A leucine in the last β-strand of the target, a thioredoxin-like fold domain-containing protein, lay at the heart of the site, where a helix and two strands of a 67-residue minibinder converged. All structures and changes in binding described here came from computational prediction, and none was measured in the laboratory.

Target sequence: MAYFSDPDARVLADRLQSLQSPVRLTFFTQSLDCESCPATKGILDGLAAASPLVTVDEHDLLLDKGLAETMGIERAPAVAVVGETDPGVRFYGAPEGYELVSLLDAILAVSANDSGLSATTRQRLVGLTEALHLQVFSTPT

Starting binder sequence: QSIYEKAHQALVKLVITYPDGTVIVLNGVKLKDAKKLTLEIALREAARAEKEGKSDKPPTIVDFIKV

Folding the sequences together gives this model.
């Protein structure tokens, strides 16, 4: 299924032209009881088509449960954004609309090893040395 | 084009869980700010773990969750 319109596909390709290193999108899908899994696959395939530096590594959540558990992934659809190492960035649910922008930004940040945060703000975070669990919830409200 | 502009102004909830179990909830955060902050922490902690020879698991997990 071709998920992206021509204008949207051009925006994706333009954004992904700046990639500096390979990014692997490790995708966990599920064939049953996952209405959003087909859309997620369509989105990820569209991203990989837009850049040779983007690859999709597809797994079934249940058949590949060992890998999913190692990566801390317990539901589908799930996408891990992996560069040279795994920075722990995960997306849950079909990455449509504003979530697609977030996914693109994550791909770019991982590829460049650069969050886009200002140097001043980055310096203020130097004292933060603890492992955290950070959750960003997209809600209509 | 315009999807980027709209996304930057979107408001999200950011939940931060510390190793001791302390939870901080920030409502109404601009998506742009939440992305930059969370990605900075994730990338920095992954780089630190790799330098220390412990890149098996990322020390910080960032979940972007569509509700």
């Amino acid at each position: 299924m071709a998920y992206f319109s021509d204008p949207d596909a051009r925006v994706l390709a333009d954004r992904l032209q700046s990639l500096q290193s390979p990014v692997r999108l490790t995708f966990f899908t599920q064939s049953l009881d996952c209405e959003s899994c087909p859309a997620t696959k369509g989105i990820l395939d569209g991203l990989a088509a837009a850049s040779p530096l983007v690859t999709v590594d597809e797994h079934d959540l249940l058949l590949d449960k060992g890998l999913a558990e190692t990566m801390g992934i317990e539901r589908a659809p799930a996408v891990a954004v992996v560069g040279e190492t795994d920075p722990g960035v995960r997306f849950y649910g079909a990455p449509e609309g504003y979530e697609l922008v977030s996914l693109l930004d994550a791909i770019l940040a991982v590829s460049a090893n650069d969050s886009g945060l200002s140097a001043t703000t980055r310096q203020r975070l130097v004292g933060l040395t603890e492992a955290l669990h950070l959750q960003v919830f997209s809600t209509p409200t | 084009q315009s999807i980027y502009e709209k996304a930057h102004q979107a408001l999200v909830k950011l939940v931060i869980t510390y190793p001791d179990g302390t939870v901080i909830v920030l409502n109404g955060v601009k998506l742009k700010d939440a992305k930059k902050l969370t990605l900075e922490i994730a990338l920095r902690e992954a780089a630190r773990a790799e330098k220390e020879g412990k890149s098996d698991k990322p020390p910080t997990i960032v979940d972007f969750i569509k509700v």

That leucine was target L134. The binder's third strand ran between target segments G88 to Y92 and L132 to S138, forming backbone hydrogen bonds with both, while its first strand paired with the other edge of the latter segment. Its second helix covered a largely hydrophobic surface that included target V89, A106, L125 and L134, and its first helix rested against target Y98 and V101. Each round mutated the incumbent, the best design up to that point.

Round 1 introduced Y4E+E40D, and predicted affinity was essentially unchanged. Binder E4 replaced the tyrosine's contact with target R15 by a salt bridge and stayed against target V101. Binder D40, though shorter than glutamate, retained the hydrogen bond to target S115 and the salt bridge to target R122. The main interactions thus appeared to be preserved or replaced, and the starting design remained the incumbent.

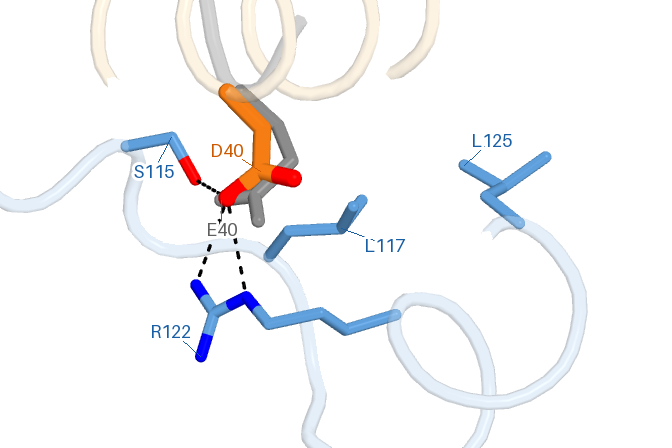
E40D is shown with target S115, L117, R122 and L125, with the old side chain in gray, the new one in orange and target residues in blue. These views use one predicted model apiece and draw its polar contacts as dashes; a bond that most other predictions lack is treated as absent in the text.

In round 2, K6R+K35R increased predicted affinity. Both arginines kept the partners of the lysines they replaced: binder R6 lay against target Y98, and binder R35 touched target S102 and formed a salt bridge with target D105. Elsewhere, binder V12 gained contact with target S138. These small differences did not clearly explain the gain or assign it to either mutation. Both were carried forward.

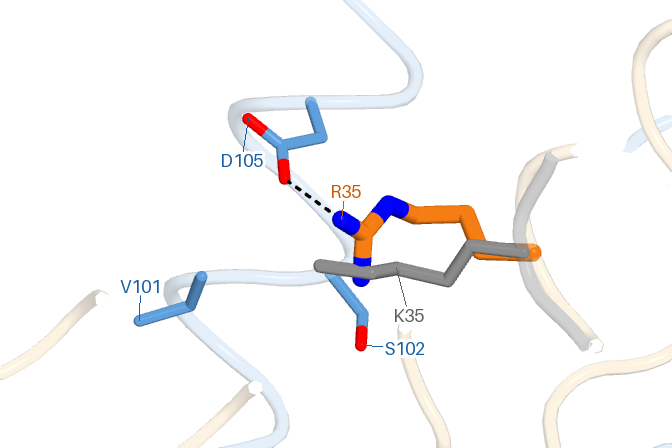
K35R is shown with target V101, S102 and D105.

Round 3 tested I16H+E45V, which sharply decreased predicted affinity. Binder H16 still met target L134, but placed a polar ring where the first strand had offered an aliphatic side chain. In the second helix, V45 touched target T129, which the glutamate had only grazed. Binder Y18 and I41 both lost contact with target L132, suggesting a disturbed hydrophobic cluster. The pair was discarded.

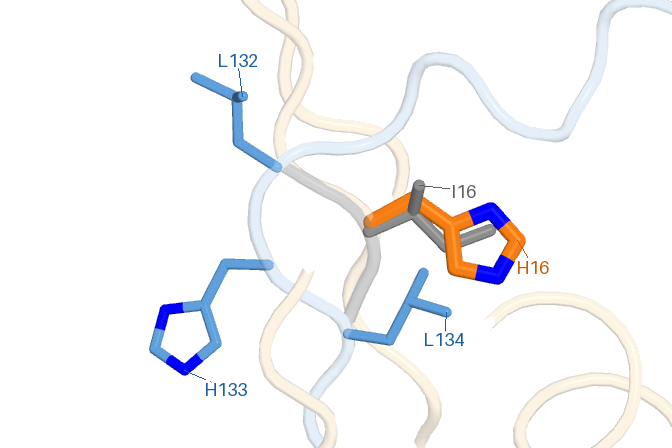
I16H is shown beside target L132, H133 and L134.

With L31S+R35E in round 4, predicted affinity increased. Binder L31, in the second helix, had only brushed target Y98, S102 and V136, and serine kept just a marginal contact with S102. Binder E35 gained a hydrogen bond to target S102, but exchanged the salt bridge with target D105 for a close approach of like charges. The hydrogen bond or the smaller residue at position 31 may have outweighed that repulsion, although the contacts did not settle the matter. This variant became the incumbent, carrying R6, S31 and E35.

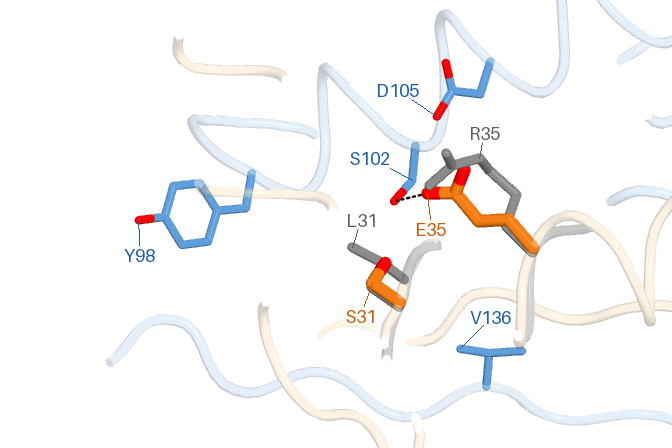
R35E and L31S are shown with target Y98, S102, D105 and V136.

In round 5, I3M+K66R left predicted affinity about level. In the first helix, binder M3 kept contact with target Y98 but not with target D8, G97 or V101. Near the end of the third strand, binder R66 moved its salt bridge from target E96 to E99 and reached target P140. Losses and gains may have cancelled, or both may have been minor. The incumbent was retained.

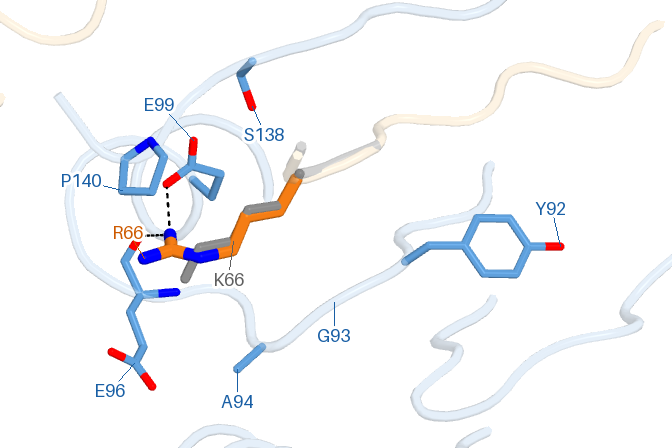
K66R is shown among target Y92, G93, A94, E96, E99, S138 and P140.

The round 6 pair, R44V+F64L, was expected to reduce affinity. Binder R44 had donated hydrogen bonds to the backbone of target L125 and L128, which a valine side chain cannot do, and V44 merely touched L125. Binder L64 preserved the strand pairing and the contacts with target F91 and V136, but no longer reached target V89. Either the lost hydrogen bonds or the less complete filling could have been responsible, and neither mutation was kept.

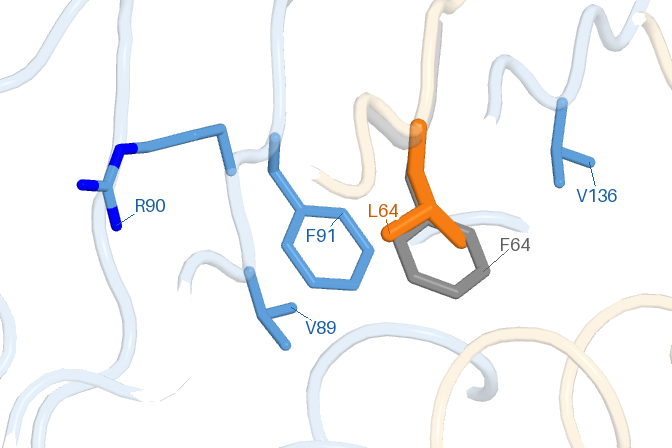
F64L is shown with target V89, R90, F91 and V136.

Round 7 placed V62W+K66W in the third strand, and predicted affinity decreased steeply. Binder W62 reached target V89, F91, S102 and V136, but gave up the valine's contact with target L134 and its backbone hydrogen bond with target G88. Binder W66 lost the salt bridge to target E96 and the backbone pairing with target Y92. The bulky rings probably distorted a closely fitted strand, and the variant was dropped.

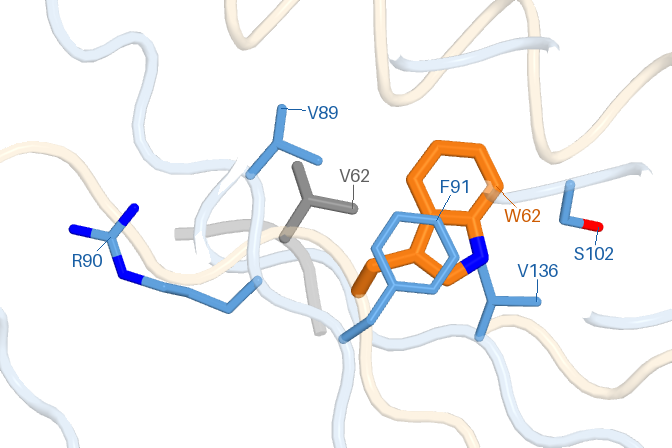
V62W is shown with target V89, R90, F91, S102 and V136, with the old binder superimposed on the new pose.

In round 8, E40D+K66P made no appreciable difference to predicted affinity. Binder D40 again held its interactions with target S115 and R122. Binder P66, lacking both a charge and an amide hydrogen, lost the lysine's polar bonds and instead lay against target Y92, E99 and P140. Those bonds therefore seemed dispensable, which pointed to V62W as the likelier cause of the round 7 loss. The incumbent stayed in place.

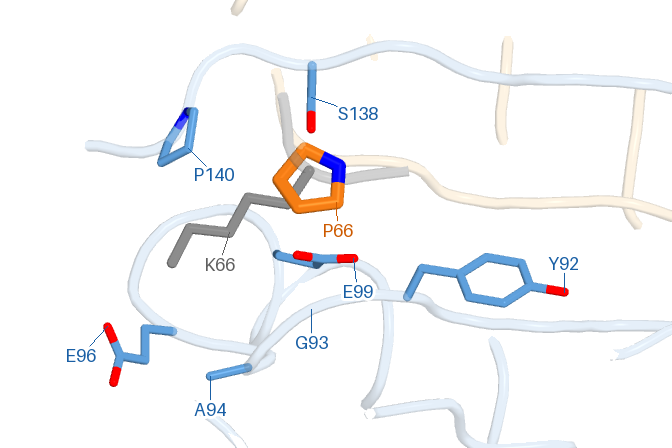
K66P is shown with target Y92, G93, A94, E96, E99, S138 and P140.

Round 9 combined two loop mutations, A10S+P58V, and predicted affinity decreased. Binder S10 touched target Y98 much as alanine had. Binder P58 had fitted against the target loop formed by D86, P87 and G88, whereas valine reached only D86, and binder L43 also lost target P87. The rigid proline ring may have helped seat the binder on this loop. The mutations were not adopted.

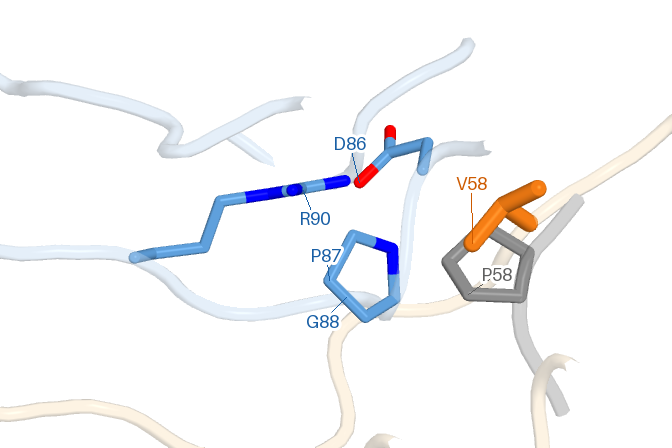
P58V is shown near target D86, P87, G88 and R90.

L39R+I41M, made in the second helix in round 10, was expected to reduce affinity greatly. Binder R39 left target V89 and extended past target A106 toward D105, A109 and S115, bringing a charge into a mostly nonpolar patch. Binder M41 kept target L128 and L134 but lost L132. Partial burial of the arginine was a plausible cost, though its effect was not isolated, and the pair was rejected.

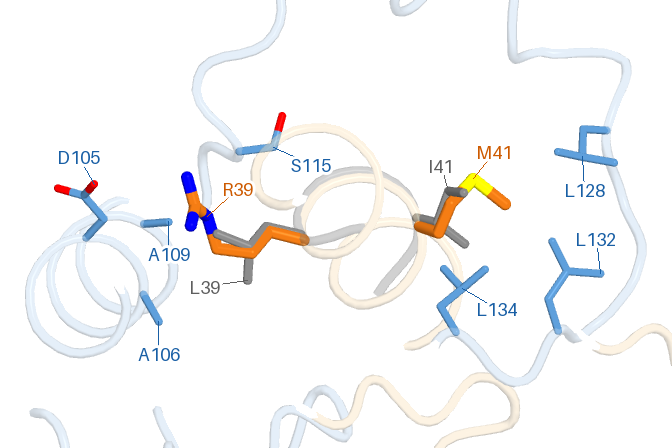
L39R and I41M are shown with target D105, A106, A109, S115, L128, L132 and L134.

After P19M+L37F in round 11, predicted affinity was much the same. Binder M19, in the loop following the first strand, stayed against target E130 and A131 and added a backbone hydrogen bond to E130. Binder F37 met target L125 as leucine had, while binder I41 lost target L128 and L132. Both positions appeared to accept larger hydrophobic residues without net benefit, so the incumbent stood.

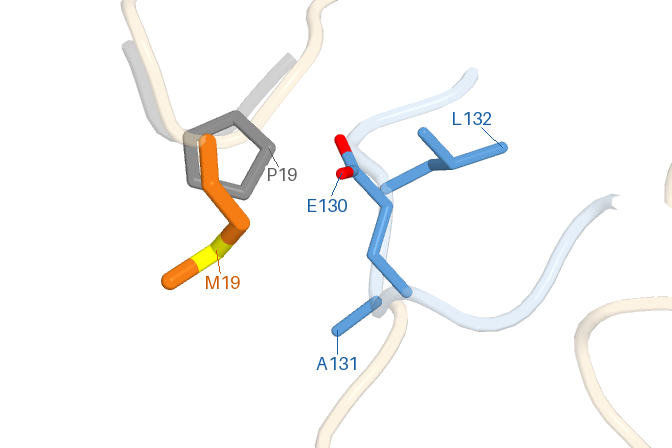
P19M is shown beside target E130, A131 and L132.

Round 12 examined R6E+P58T, which produced a large decrease in predicted affinity. In the incumbent, binder R6 formed a salt bridge with target D8; glutamate lost it, although it formed a hydrogen bond with target Y98. Binder T58 came away from target D86, P87 and G88, and binder L43 again lost P87. This echoed round 9 and supported a role for the proline, with the charge reversal possibly adding to the cost. Neither mutation was retained.

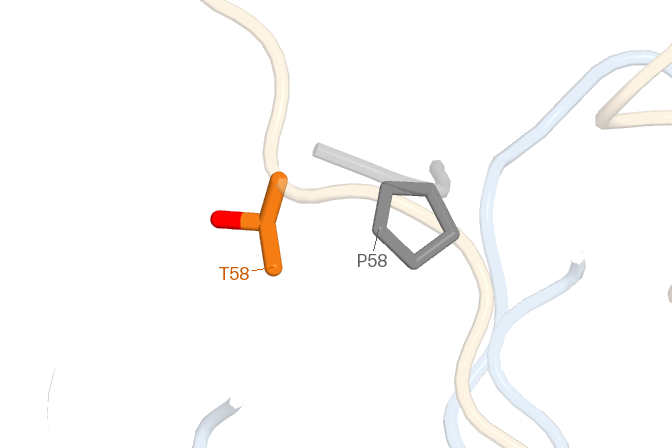
P58T is shown with the old binder superimposed on the new pose and no target residue near enough to draw.

In round 13, L14S+E50D markedly decreased predicted affinity. Before and after mutation, binder position 14 only skimmed target Q135 and V136, and binder position 50 only skimmed target T85, so the contacts did not explain the result. One possibility was that L14 supported the binder's own fold, and another was that aspartate, a poorer helix former than glutamate, weakened the second helix. The variant was set aside.

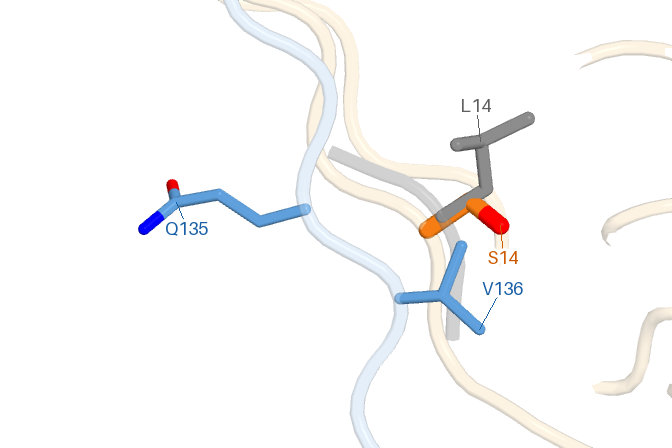
L14S is shown with target Q135 and V136.

Round 14 altered the first strand with L14M+I16R, and predicted affinity again decreased greatly. Binder M14 remained at the margin of the interface. Binder I16 had lain against target L132 and L134, but arginine kept only L134, and binder R44 lost its hydrogen bond to the backbone of target L128. Together with round 3, this suggested that the target leucines were poorly suited to a polar or charged neighbour at position 16. The incumbent was unchanged.

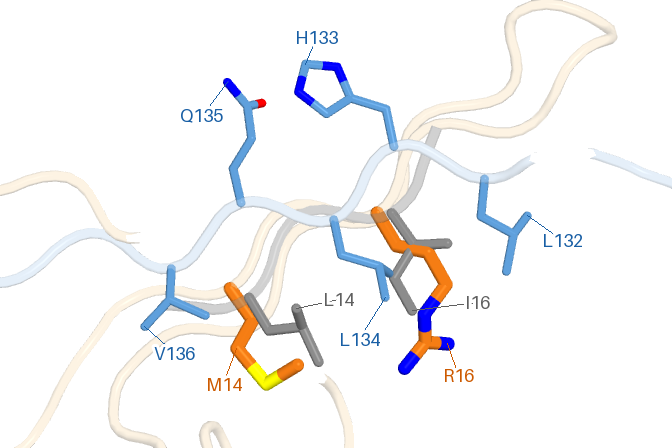
I16R and L14M are shown along target L132, H133, L134, Q135 and V136.

The mutations of round 15, E40R+I65L, were expected to reduce affinity severely. Binder R40 kept the hydrogen bond to target S115, but set a positive charge beside target R122 where a salt bridge had been. Binder L65 preserved the strand pairing and the contacts with target Q135 and F137, and added target Y92. Because aspartate had been tolerated at position 40, charge reversal was the more likely cause. The pair was not carried forward.

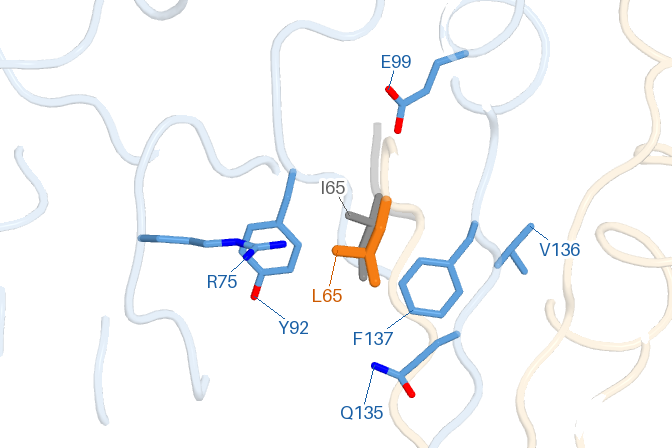
I65L is shown with target R75, Y92, E99, Q135, V136 and F137.

Round 16 introduced R6K+A7L into the first helix, and predicted affinity decreased. Binder K6 made no stable contact with the target, giving up the arginine's interactions with target D8 and Y98. Binder L7 added target G97 to the alanine's contacts, but binder I3 lost target D8, G97 and Y98. The larger leucine may have displaced the helix, although its effect could not be separated from that of losing the arginine. The incumbent was kept.

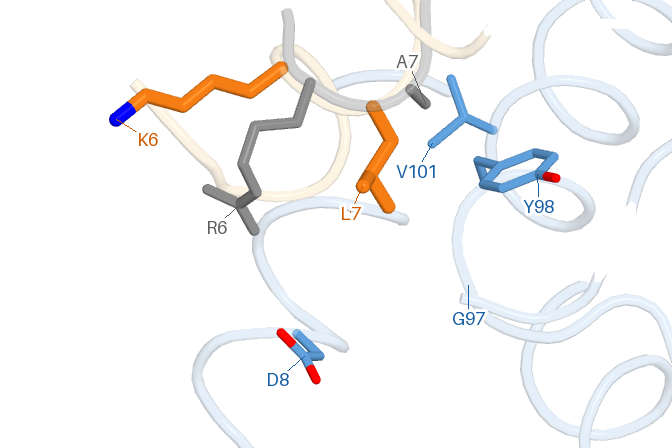
A7L and R6K are shown with target D8, G97, Y98 and V101.

The best design overall was the one from round 4, which differed from the start by K6R+L31S+K35E. Its predicted affinity was far higher than that of the starting binder, and its interface was modelled with confidence.

Final binder sequence: QSIYERAHQALVKLVITYPDGTVIVLNGVKSKDAEKLTLEIALREAARAEKEGKSDKPPTIVDFIKV

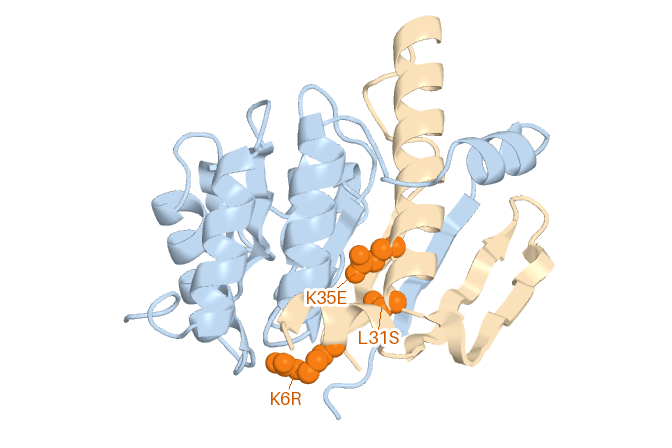
The final complex is shown with the target in pale blue, the binder in pale orange and the side chains that differ from the start as orange spheres.

Since all mutations were made in pairs, preferences at single positions remained inferences. The predictions favored a binder whose first and third strands paired with the target's sheet, with hydrophobic side chains of fitting size around target V89, F91, L132 and L134: binder I16, L39, I41, V62 and F64. Around this core, they favored an acidic residue at binder position 40 facing target R122, arginine at 44 to bond with the target backbone, and proline at 58 against the loop around target P87. The gains came with arginine at binder position 6, near target D8 and Y98, and with serine at 31 and glutamate at 35, near target S102. Binder positions 4, 19, 37 and 66 tolerated some variety.

The changes to avoid, according to the predictions, were polar or charged residues at binder positions 16 and 39, a positive charge at 40, added bulk at 7 or 62, and replacement of P58. They also favored leaving binder L14 in place, despite its slight contact with the target.